The starting antibody covered a surface made of the target's last strand and tail, its nearby N-terminus, and an acidic patch where a loop runs into a helix. The target was an HMA domain-containing protein from Geoglobus, or possibly one domain of it.

Target: MRVKLELSGLTCHGCMMTVKNVLTKEGAKVVSIDLRSAEIEVDGDVERYIKAIERFGYSAKVVEASEP

Starting Fv: VH: QVQLVQSGAEVKKTGSSVKVSCKASGYTDTDYYLHWVRQAPGQALEWMGHFDLRDDKPKYNDKFKGRVTLTVDRSMSTAYMELSSLRSEDTAMYYCKTRQMGLDYWGQGTMVTVSS VL: DIVMTQSPDSLAVSLGERATINCKSSQSLFIKNIRLHSLTWYQQKPGQPPKLLIYWADRRASGVPDRFSGSGSGTDFTLTISSLQAEDVAVYYCQNTIKGRLTFGQGTKVEIK

Computed backbone of the complex, before any changes:
């Protein structure tokens, strides 16, 4: 499933790399990322990725998804 | 951009079959489902089935009881819907459609008229 | 096995007035994995394929005027046209998607009073 996350609280390139690494560690394939959004390929519940991002003080929410 | 172009109108007799084609540009990389939807004159939209482009497997609406066969020829970027054992109530406009992350694409429709 | 029921079946509204169309599903359309409702609104004019208006219950599709909005959650959803225009005369369908299966409402015909 392809998902687009809206990201909040990222202020620099290092923040973006932290989020990318967190998503990859949780098993997501990162298709693209910038300071405001990430597009990822995932299998299963996106909540675990959102929670993982939130543990670093950022926020994320799903704003787009492939057809369920 | 995706464009879906369907084959032309068909006039068929009851008991025969029809095969409608749907040729697409650019949909194979981002599409997960290619749907077939029909609409009898003056009636609501009705889902017939889909072809899942990720695993090359069809899924059907049980209403059609195995009368529908969905296939894809990837070399031609063309999907096919075949409806067998045609009845007069199969007279409808037939559409292929897909959606890509908030963008929605429909074929122009293929009118199939079934008479005795 | 989801049933989609629209109300009313037809609606006559004066030009510039608000039109409201309701859609009720027999089961919740909330997809927990992505925290979105799989509810879509279509507009269809005679001789044309359906046109996407709203997806994920409340997201306006590209090129759709701001007078169209979607709302609702769970099983109850609403399409609102805040100021009806002549070009808005059409049949409107709600539609859900679950595991790639599409289910459509019966449609609501909107006319100028």
């Amino acid at each position: 499933m392809r998902v687009k996350l809206e990201l909040s609280g990222l202020t620099c390139h290092g923040c973006m790399m932290t989020v990318k690494n967190v998503l990859t560690k949780e098993g997501a394939k990162v298709v693209s990322i910038d300071l405001r959004s990430a597009e990822i390929e995932v299998d299963g519940d996106v909540e675990r990725y959102i929670k993982a991002i939130e543990r670093f003080g950022y926020s994320a929410k799903v704003v787009e998804a492939s057809e369920p | 951009q995706v464009q879906l172009v369907q084959s032309g109108a068909e006039v068929k007799k009851t008991g025969s079959s029809v095969k409608v084609s749907c040729k697409a540009s650019g949909y194979t990389d981002t599409d997960y489902y290619l749907h077939w939807v029909r609409q009898a004159p003056g009636q609501a939209l009705e889902w017939m089935g889909h072809f899942d482009l990720r695993d090359d497997k069809p899924k059907y609406n049980d209403k059609f009881k195995g009368r529908v066969t969905l296939t894809v020829d990837r070399s031609m970027s063309t999907a096919y819907m075949e409806l067998s054992s045609l009845r007069s109530e199969d007279t409808a406009m037939y559409y292929c459609k897909t959606r890509q992350m908030g963008l929605d694409y429909w074929g122009q429709g293929t009118m199939v008229t079934v008479s005795s | 096995d989801i049933v989609m029921t629209q109300s009313p079946d037809s609606l006559a509204v004066s030009l510039g007035e608000r039109a409201t169309i309701n859609c009720k599903s027999s089961q919740s359309l909330f997809i927990k994995n992505i925290r979105l409702h799989s509810l879509t609104w279509y507009q269809q004019k005679p001789g044309q394929p359906p046109k996407l208006l709203i997806y994920w219950a409340d997201r306006r599709a590209s090129g759709v005027p701001d007078r169209f909005s979607g709302s609702g959650s769970g099983t109850d959803f609403t399409l609102t046209i805040s100021s009806l225009q002549a070009e808005d005369v059409a049949v409107y369908y709600c539609q859900n998607t679950i595991k790639g299966r599409l289910t459509f409402g019966q449609g609501t015909k909107v006319e100028i009073k």

Antibody residues carry H: or L: for the heavy or light chain and are numbered sequentially along each, while target residues have no prefix. All structures and effects on binding were computed, not measured. Each step was built on the best design so far, called the reference, and compared with it.

## Step 1: Around the tail

H:Y33I, L:S38A and L:T97N came first. H:Y33 had rested on E67 and L:T97 on E67 and P68, while L:S38 grazed P68. The variant scored below the reference and was dropped. L:N97 hydrogen-bonded to E67, but H:I33 hardly reached it, and P68 lost its contacts with L:W56 and L:G100. New hydrogen bonds apparently did not make up for looser packing.

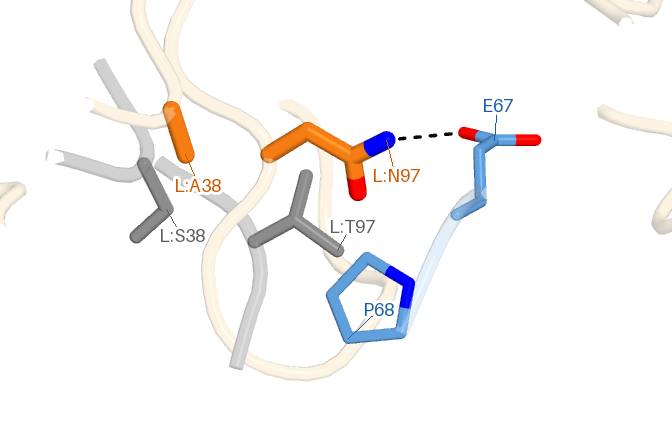
L:T97N and L:S38A near E67 and P68, with old side chains gray, new ones orange and target residues blue. Throughout, dashed lines are the polar contacts of just the one model drawn; only those that persist from model to model count as bonds in the text.

## Step 2: Two arginines

L:R35I removed salt bridges to D45 and E47, and L:R59F replaced a side chain lying against V63. The pair was predicted to be harmless, but brought no gain and was not kept. L:I35 settled against V46 and L:F59 against V63, so nonpolar contact may have offset the lost charge pairing.

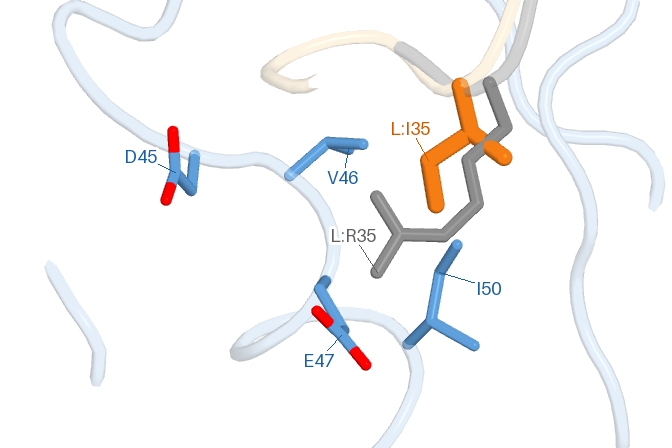
L:R35I beside D45, V46, E47 and I50.

## Step 3: Light-chain aliphatics

L:I34D, L:L36V and L:I98R altered residues that touched M1, V62 and, faintly, P68, respectively. Predicted affinity was far lower. No reliable pose emerged, although putting a carboxylate against a nonpolar surface was one plausible cost.

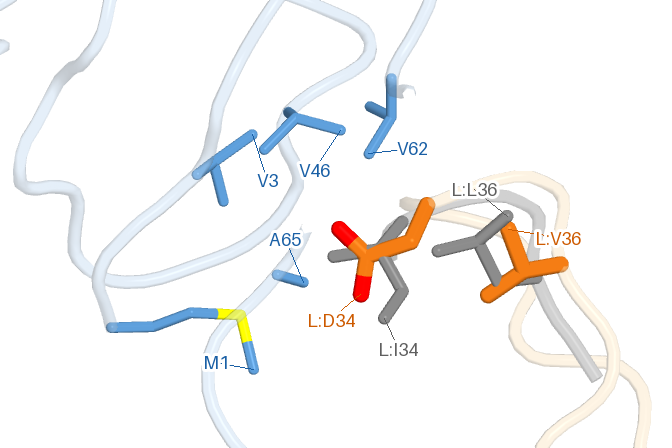
L:I34D and L:L36V laid onto the reference pose, near M1, V46 and V62.

## Step 4: Across the light-chain loops

Next came L:N33R, L:R59I and L:G100K. L:N33 had touched D45 and formed a backbone hydrogen bond with V46, L:G100 had a similar bond with P68, and L:R59 lay on V63. The predicted effect was negative. The antibody could not be placed with confidence, which left the cause open.

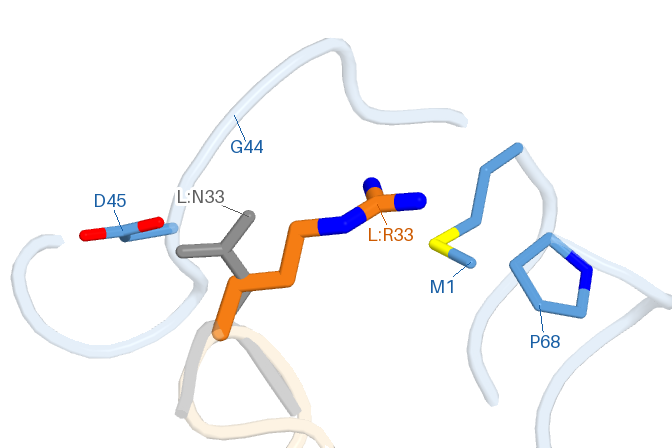
L:N33R with M1, G44, D45 and P68.

## Step 5: Two basic residues

H:K97N changed a lysine that brushed E67, and L:R35H the arginine paired with D45 and E47. This variant scored level with the reference, which stayed. L:H35 hydrogen-bonded to D45, while H:G102 lost its backbone bond to E64. Again, the salt bridges seemed replaceable in this pose.

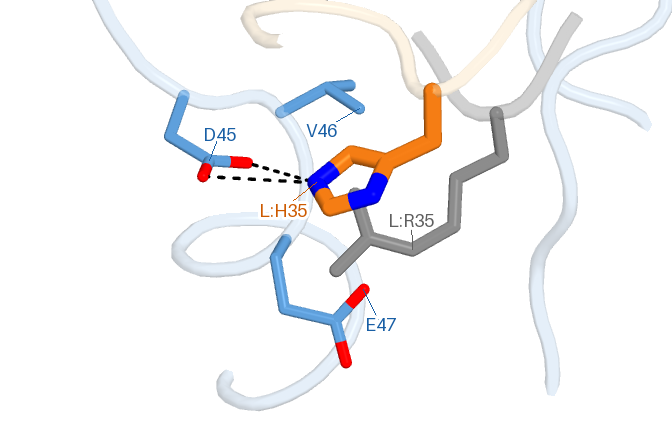
L:R35H next to D45, V46 and E47.

## Step 6: Neighbours in CDR-H1

H:D31S was paired with H:Y32W. The aspartate had no lasting contact, and the tyrosine leaned on S66. Predicted affinity was higher, and both mutations entered the reference.

The pose shifted. H:W32 lay against R2, V3, K4, E39, E64, A65 and S66 and hydrogen-bonded to E39. The H:T30 backbone bonded to K4 and H:M101 reached E6, while H:Y33 and H:H35 let go of E67. A broad indole can span neighbouring strands while donating a hydrogen bond, a plausible explanation, though neither mutation was tried alone.

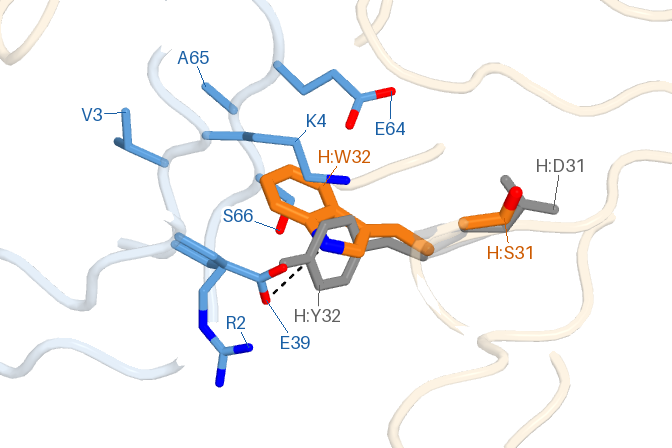
H:Y32W and H:D31S near R2, K4, E39 and S66, with the old binder laid onto the new pose.

## Step 7: Beside V63

H:G102D and L:Y55E arrived with H:L34I. In the shifted pose, H:G102 only skimmed V63 and E64, L:Y55 grazed V63, and H:L34 had no steady partner. The trio scored far above the reference and was carried forward.

H:D102 now pressed on V63, despite the like charge of nearby E6, while H:I34 and L:E55 made no lasting contact. H:R99 gained a hydrogen bond to the V63 backbone and contact with E64, as L:W56 released V62. The benefit may have come from seating CDR-H3 better on the last strand, but it could not be assigned to one mutation.

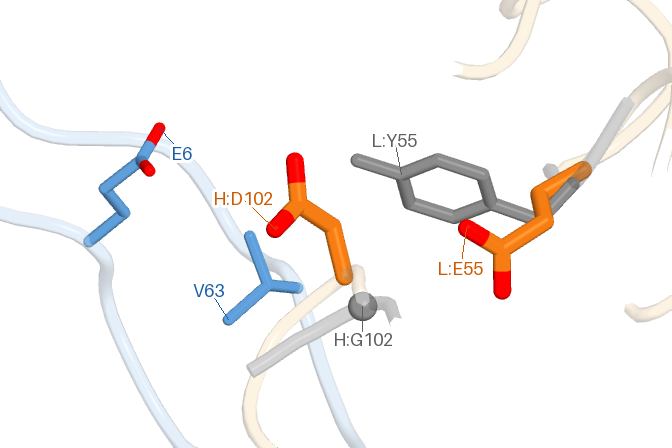
H:G102D and L:Y55E with E6 and V63.

## Step 8: Facing V62

L:I34F and L:L36D changed two residues resting on V62, the first also on V46. The combination was expected to hurt badly. It gave no dependable pose; the ring may have crowded the valines, and aspartate would be costly to bury there.

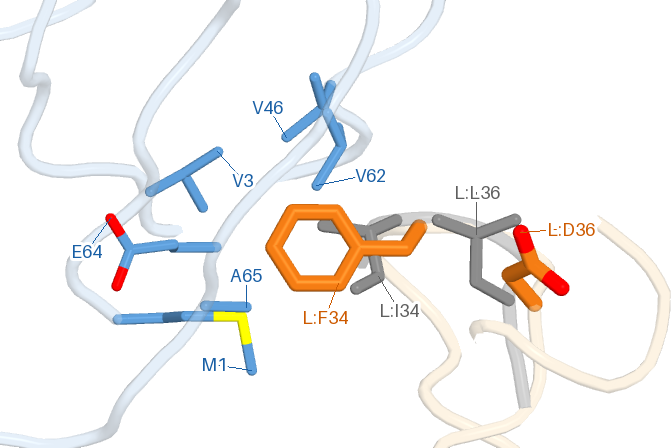
L:I34F and L:L36D laid onto the reference pose, around V46, V62 and A65.

## Step 9: Charges to rings

H:D102W replaced the aspartate on V63, and L:R35Y the arginine that paired with D45 and touched E47. Predicted affinity was lower. H:W102 lay on E6 and R36 instead, and L:Y35 hydrogen-bonded to D45. H:M101 lost E6 and L:I31 lost M1, suggesting that the rings disturbed their neighbours.

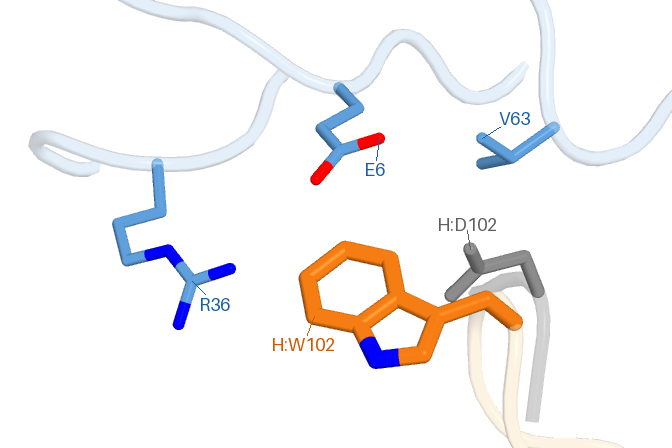
H:D102W among E6, R36 and V63.

## Step 10: Both CDR1 loops

H:S31L altered a residue with no steady contact, and L:I34V trimmed the side chain on V46 and V62. The predicted effect was neutral, so the reference stood. H:L31 found no partner and L:V34 still touched both valines, although H:D102 slipped off V63. A slightly smaller branched side chain seemed sufficient for this patch.

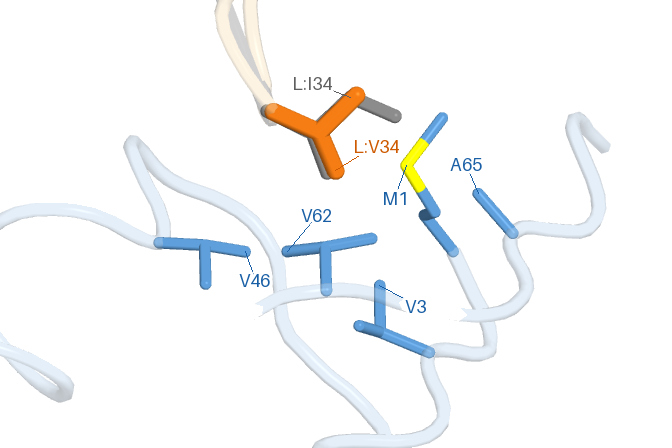
L:I34V with M1, V3, V46, V62 and A65.

## Step 11: CDR-H2 and CDR-L1

H:R54Q removed a positive charge close to R2, while L:I34F enlarged the residue on V46 and V62. The design scored far below the reference, with no trustworthy pose. Phenylalanine was shared with step 8, which hinted at a size limit without isolating it.

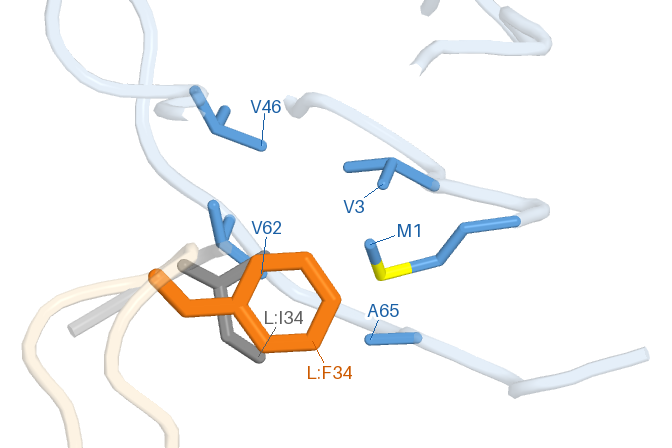
L:I34F alongside M1, V3, V46, V62 and A65.

## Step 12: Near R2, E6 and V62

H:R54E reversed the charge near R2, H:D102Y replaced the aspartate between E6 and V63, and L:L36F enlarged the leucine on V62. Together they were predicted to be harmful.

H:E54 touched R2 but sat near acidic E39, and H:D52 formed a salt bridge with R2. H:Y102 hydrogen-bonded to E6 and also contacted K61 and V63. However, L:F36 scarcely met V62 and H:M101 lost its backbone hydrogen bond to E64, losses that perhaps outweighed the additions.

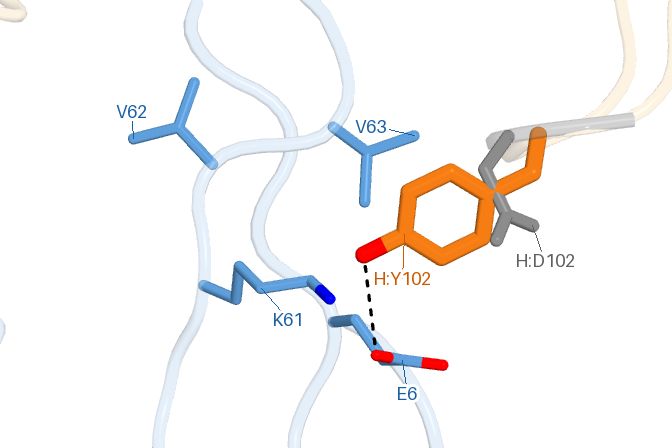
H:D102Y beside E6, K61, V62 and V63.

## Step 13: Glycine, threonine and isoleucine

H:D102G restored the original glycine opposite V63, L:R35T shortened the partner of D45 and E47, and L:L36I reshaped the side chain on V62. The predicted effect was strongly negative. None of the new residues made more than a glancing contact, and H:M101 lost K4, V63 and its bond to E64. Both CDR-H3 and CDR-L1 appeared to have loosened.

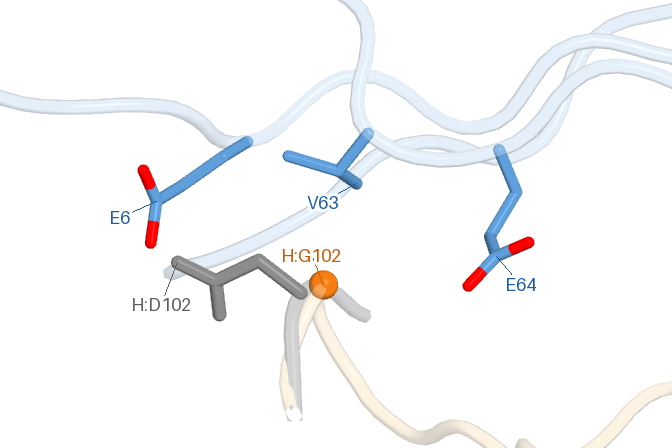
H:D102G near E6, V63 and E64.

## Step 14: Two tyrosines and a glutamine

H:R54Y and L:R59Y came with L:N33Q. The arginines had sat near R2 and K61 respectively, with L:R59 hydrogen-bonding to the V62 backbone. L:N33 had touched M1 and bonded to the backbones of G44 and V46. Predicted affinity was much lower.

H:Y54 lay on R2 and V31, but L:Y59 had no steady contact, and L:Q33 kept the V46 bond without the one to G44. H:M101 again lost its bond to E64. These hydrogen bonds may have mattered more than relief from charge repulsion.

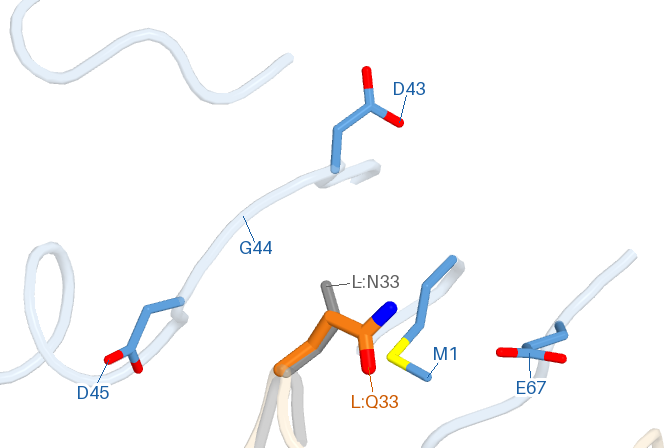
L:N33Q with M1, D43, G44, D45 and E67.

## Step 15: Three separate loops

H:T30P changed the residue whose backbone bonded to K4, H:D102F the one on V63, and L:I34D the one on V46 and V62. The set was predicted to be very harmful, and no convincing pose was found. As in step 3, charge on a nonpolar patch was a suspect, though the proline or phenylalanine could also have contributed.

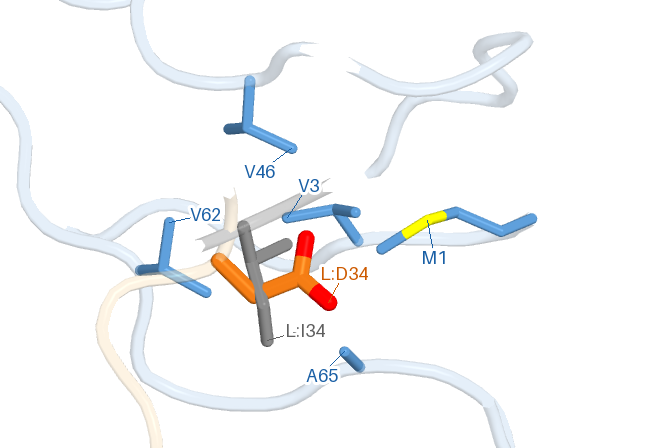
L:I34D amid M1, V3, V46, V62 and A65.

## Step 16: Opposite D45 and V63

L:R35E reversed the charge paired with D45, and L:W56L shrank the side chain on V63. This variant scored far below the reference. Its placement was uncertain, but repulsion from D45 and E47 and reduced cover over V63 were both plausible causes.

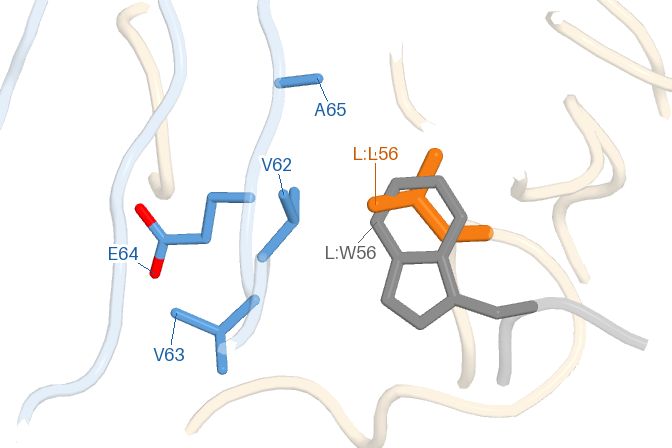
L:W56L along V62, V63, E64 and A65.

## What this target wants

The best design came from step 7 and scored far above the start. It carried H:D31S, H:Y32W, H:L34I, H:G102D and L:Y55E.

Final Fv: VH: QVQLVQSGAEVKKTGSSVKVSCKASGYTDTSWYIHWVRQAPGQALEWMGHFDLRDDKPKYNDKFKGRVTLTVDRSMSTAYMELSSLRSEDTAMYYCKTRQMDLDYWGQGTMVTVSS VL: DIVMTQSPDSLAVSLGERATINCKSSQSLFIKNIRLHSLTWYQQKPGQPPKLLIEWADRRASGVPDRFSGSGSGTDFTLTISSLQAEDVAVYYCQNTIKGRLTFGQGTKVEIK

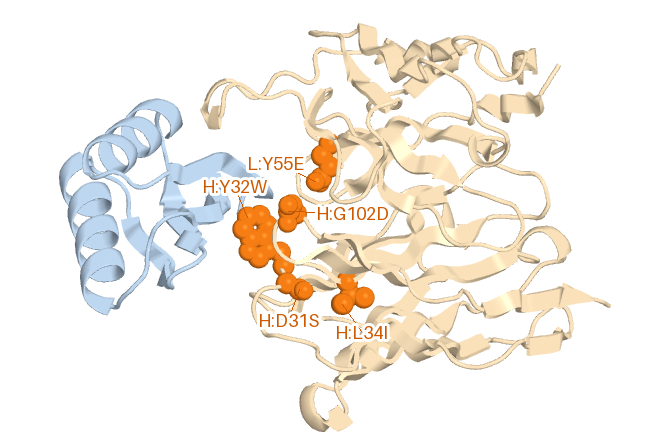
The final complex, with the target pale blue, the binder pale orange and side chains that differ from the start as orange spheres.

The predictions favored a heavy chain spread across the target's strands. In the confidently modelled final interface, tryptophan at H:32 bridged R2–K4, E39 and E64–S66, while H:R99 and H:M101 held V63 and E64, partly through backbone hydrogen bonds. Designs with aspartate at H:102 fared better than those with glycine or an aromatic ring, always with other mutations alongside.

On the light chain, they favored isoleucine or valine at L:34 and leucine at L:36 against the V46 and V62 patch, with L:W56 covering V63 and L:N33 and L:R59 bonding to the target backbone. Arginine at L:35 suited D45, although it was replaceable in the starting pose.

Because every step combined mutations, the warnings remain inferences. The predictions argued against acidic or aromatic side chains at L:34 and L:36, a negative charge at L:35, and giving up backbone hydrogen bonds to gain side-chain contacts or remove a nearby like charge.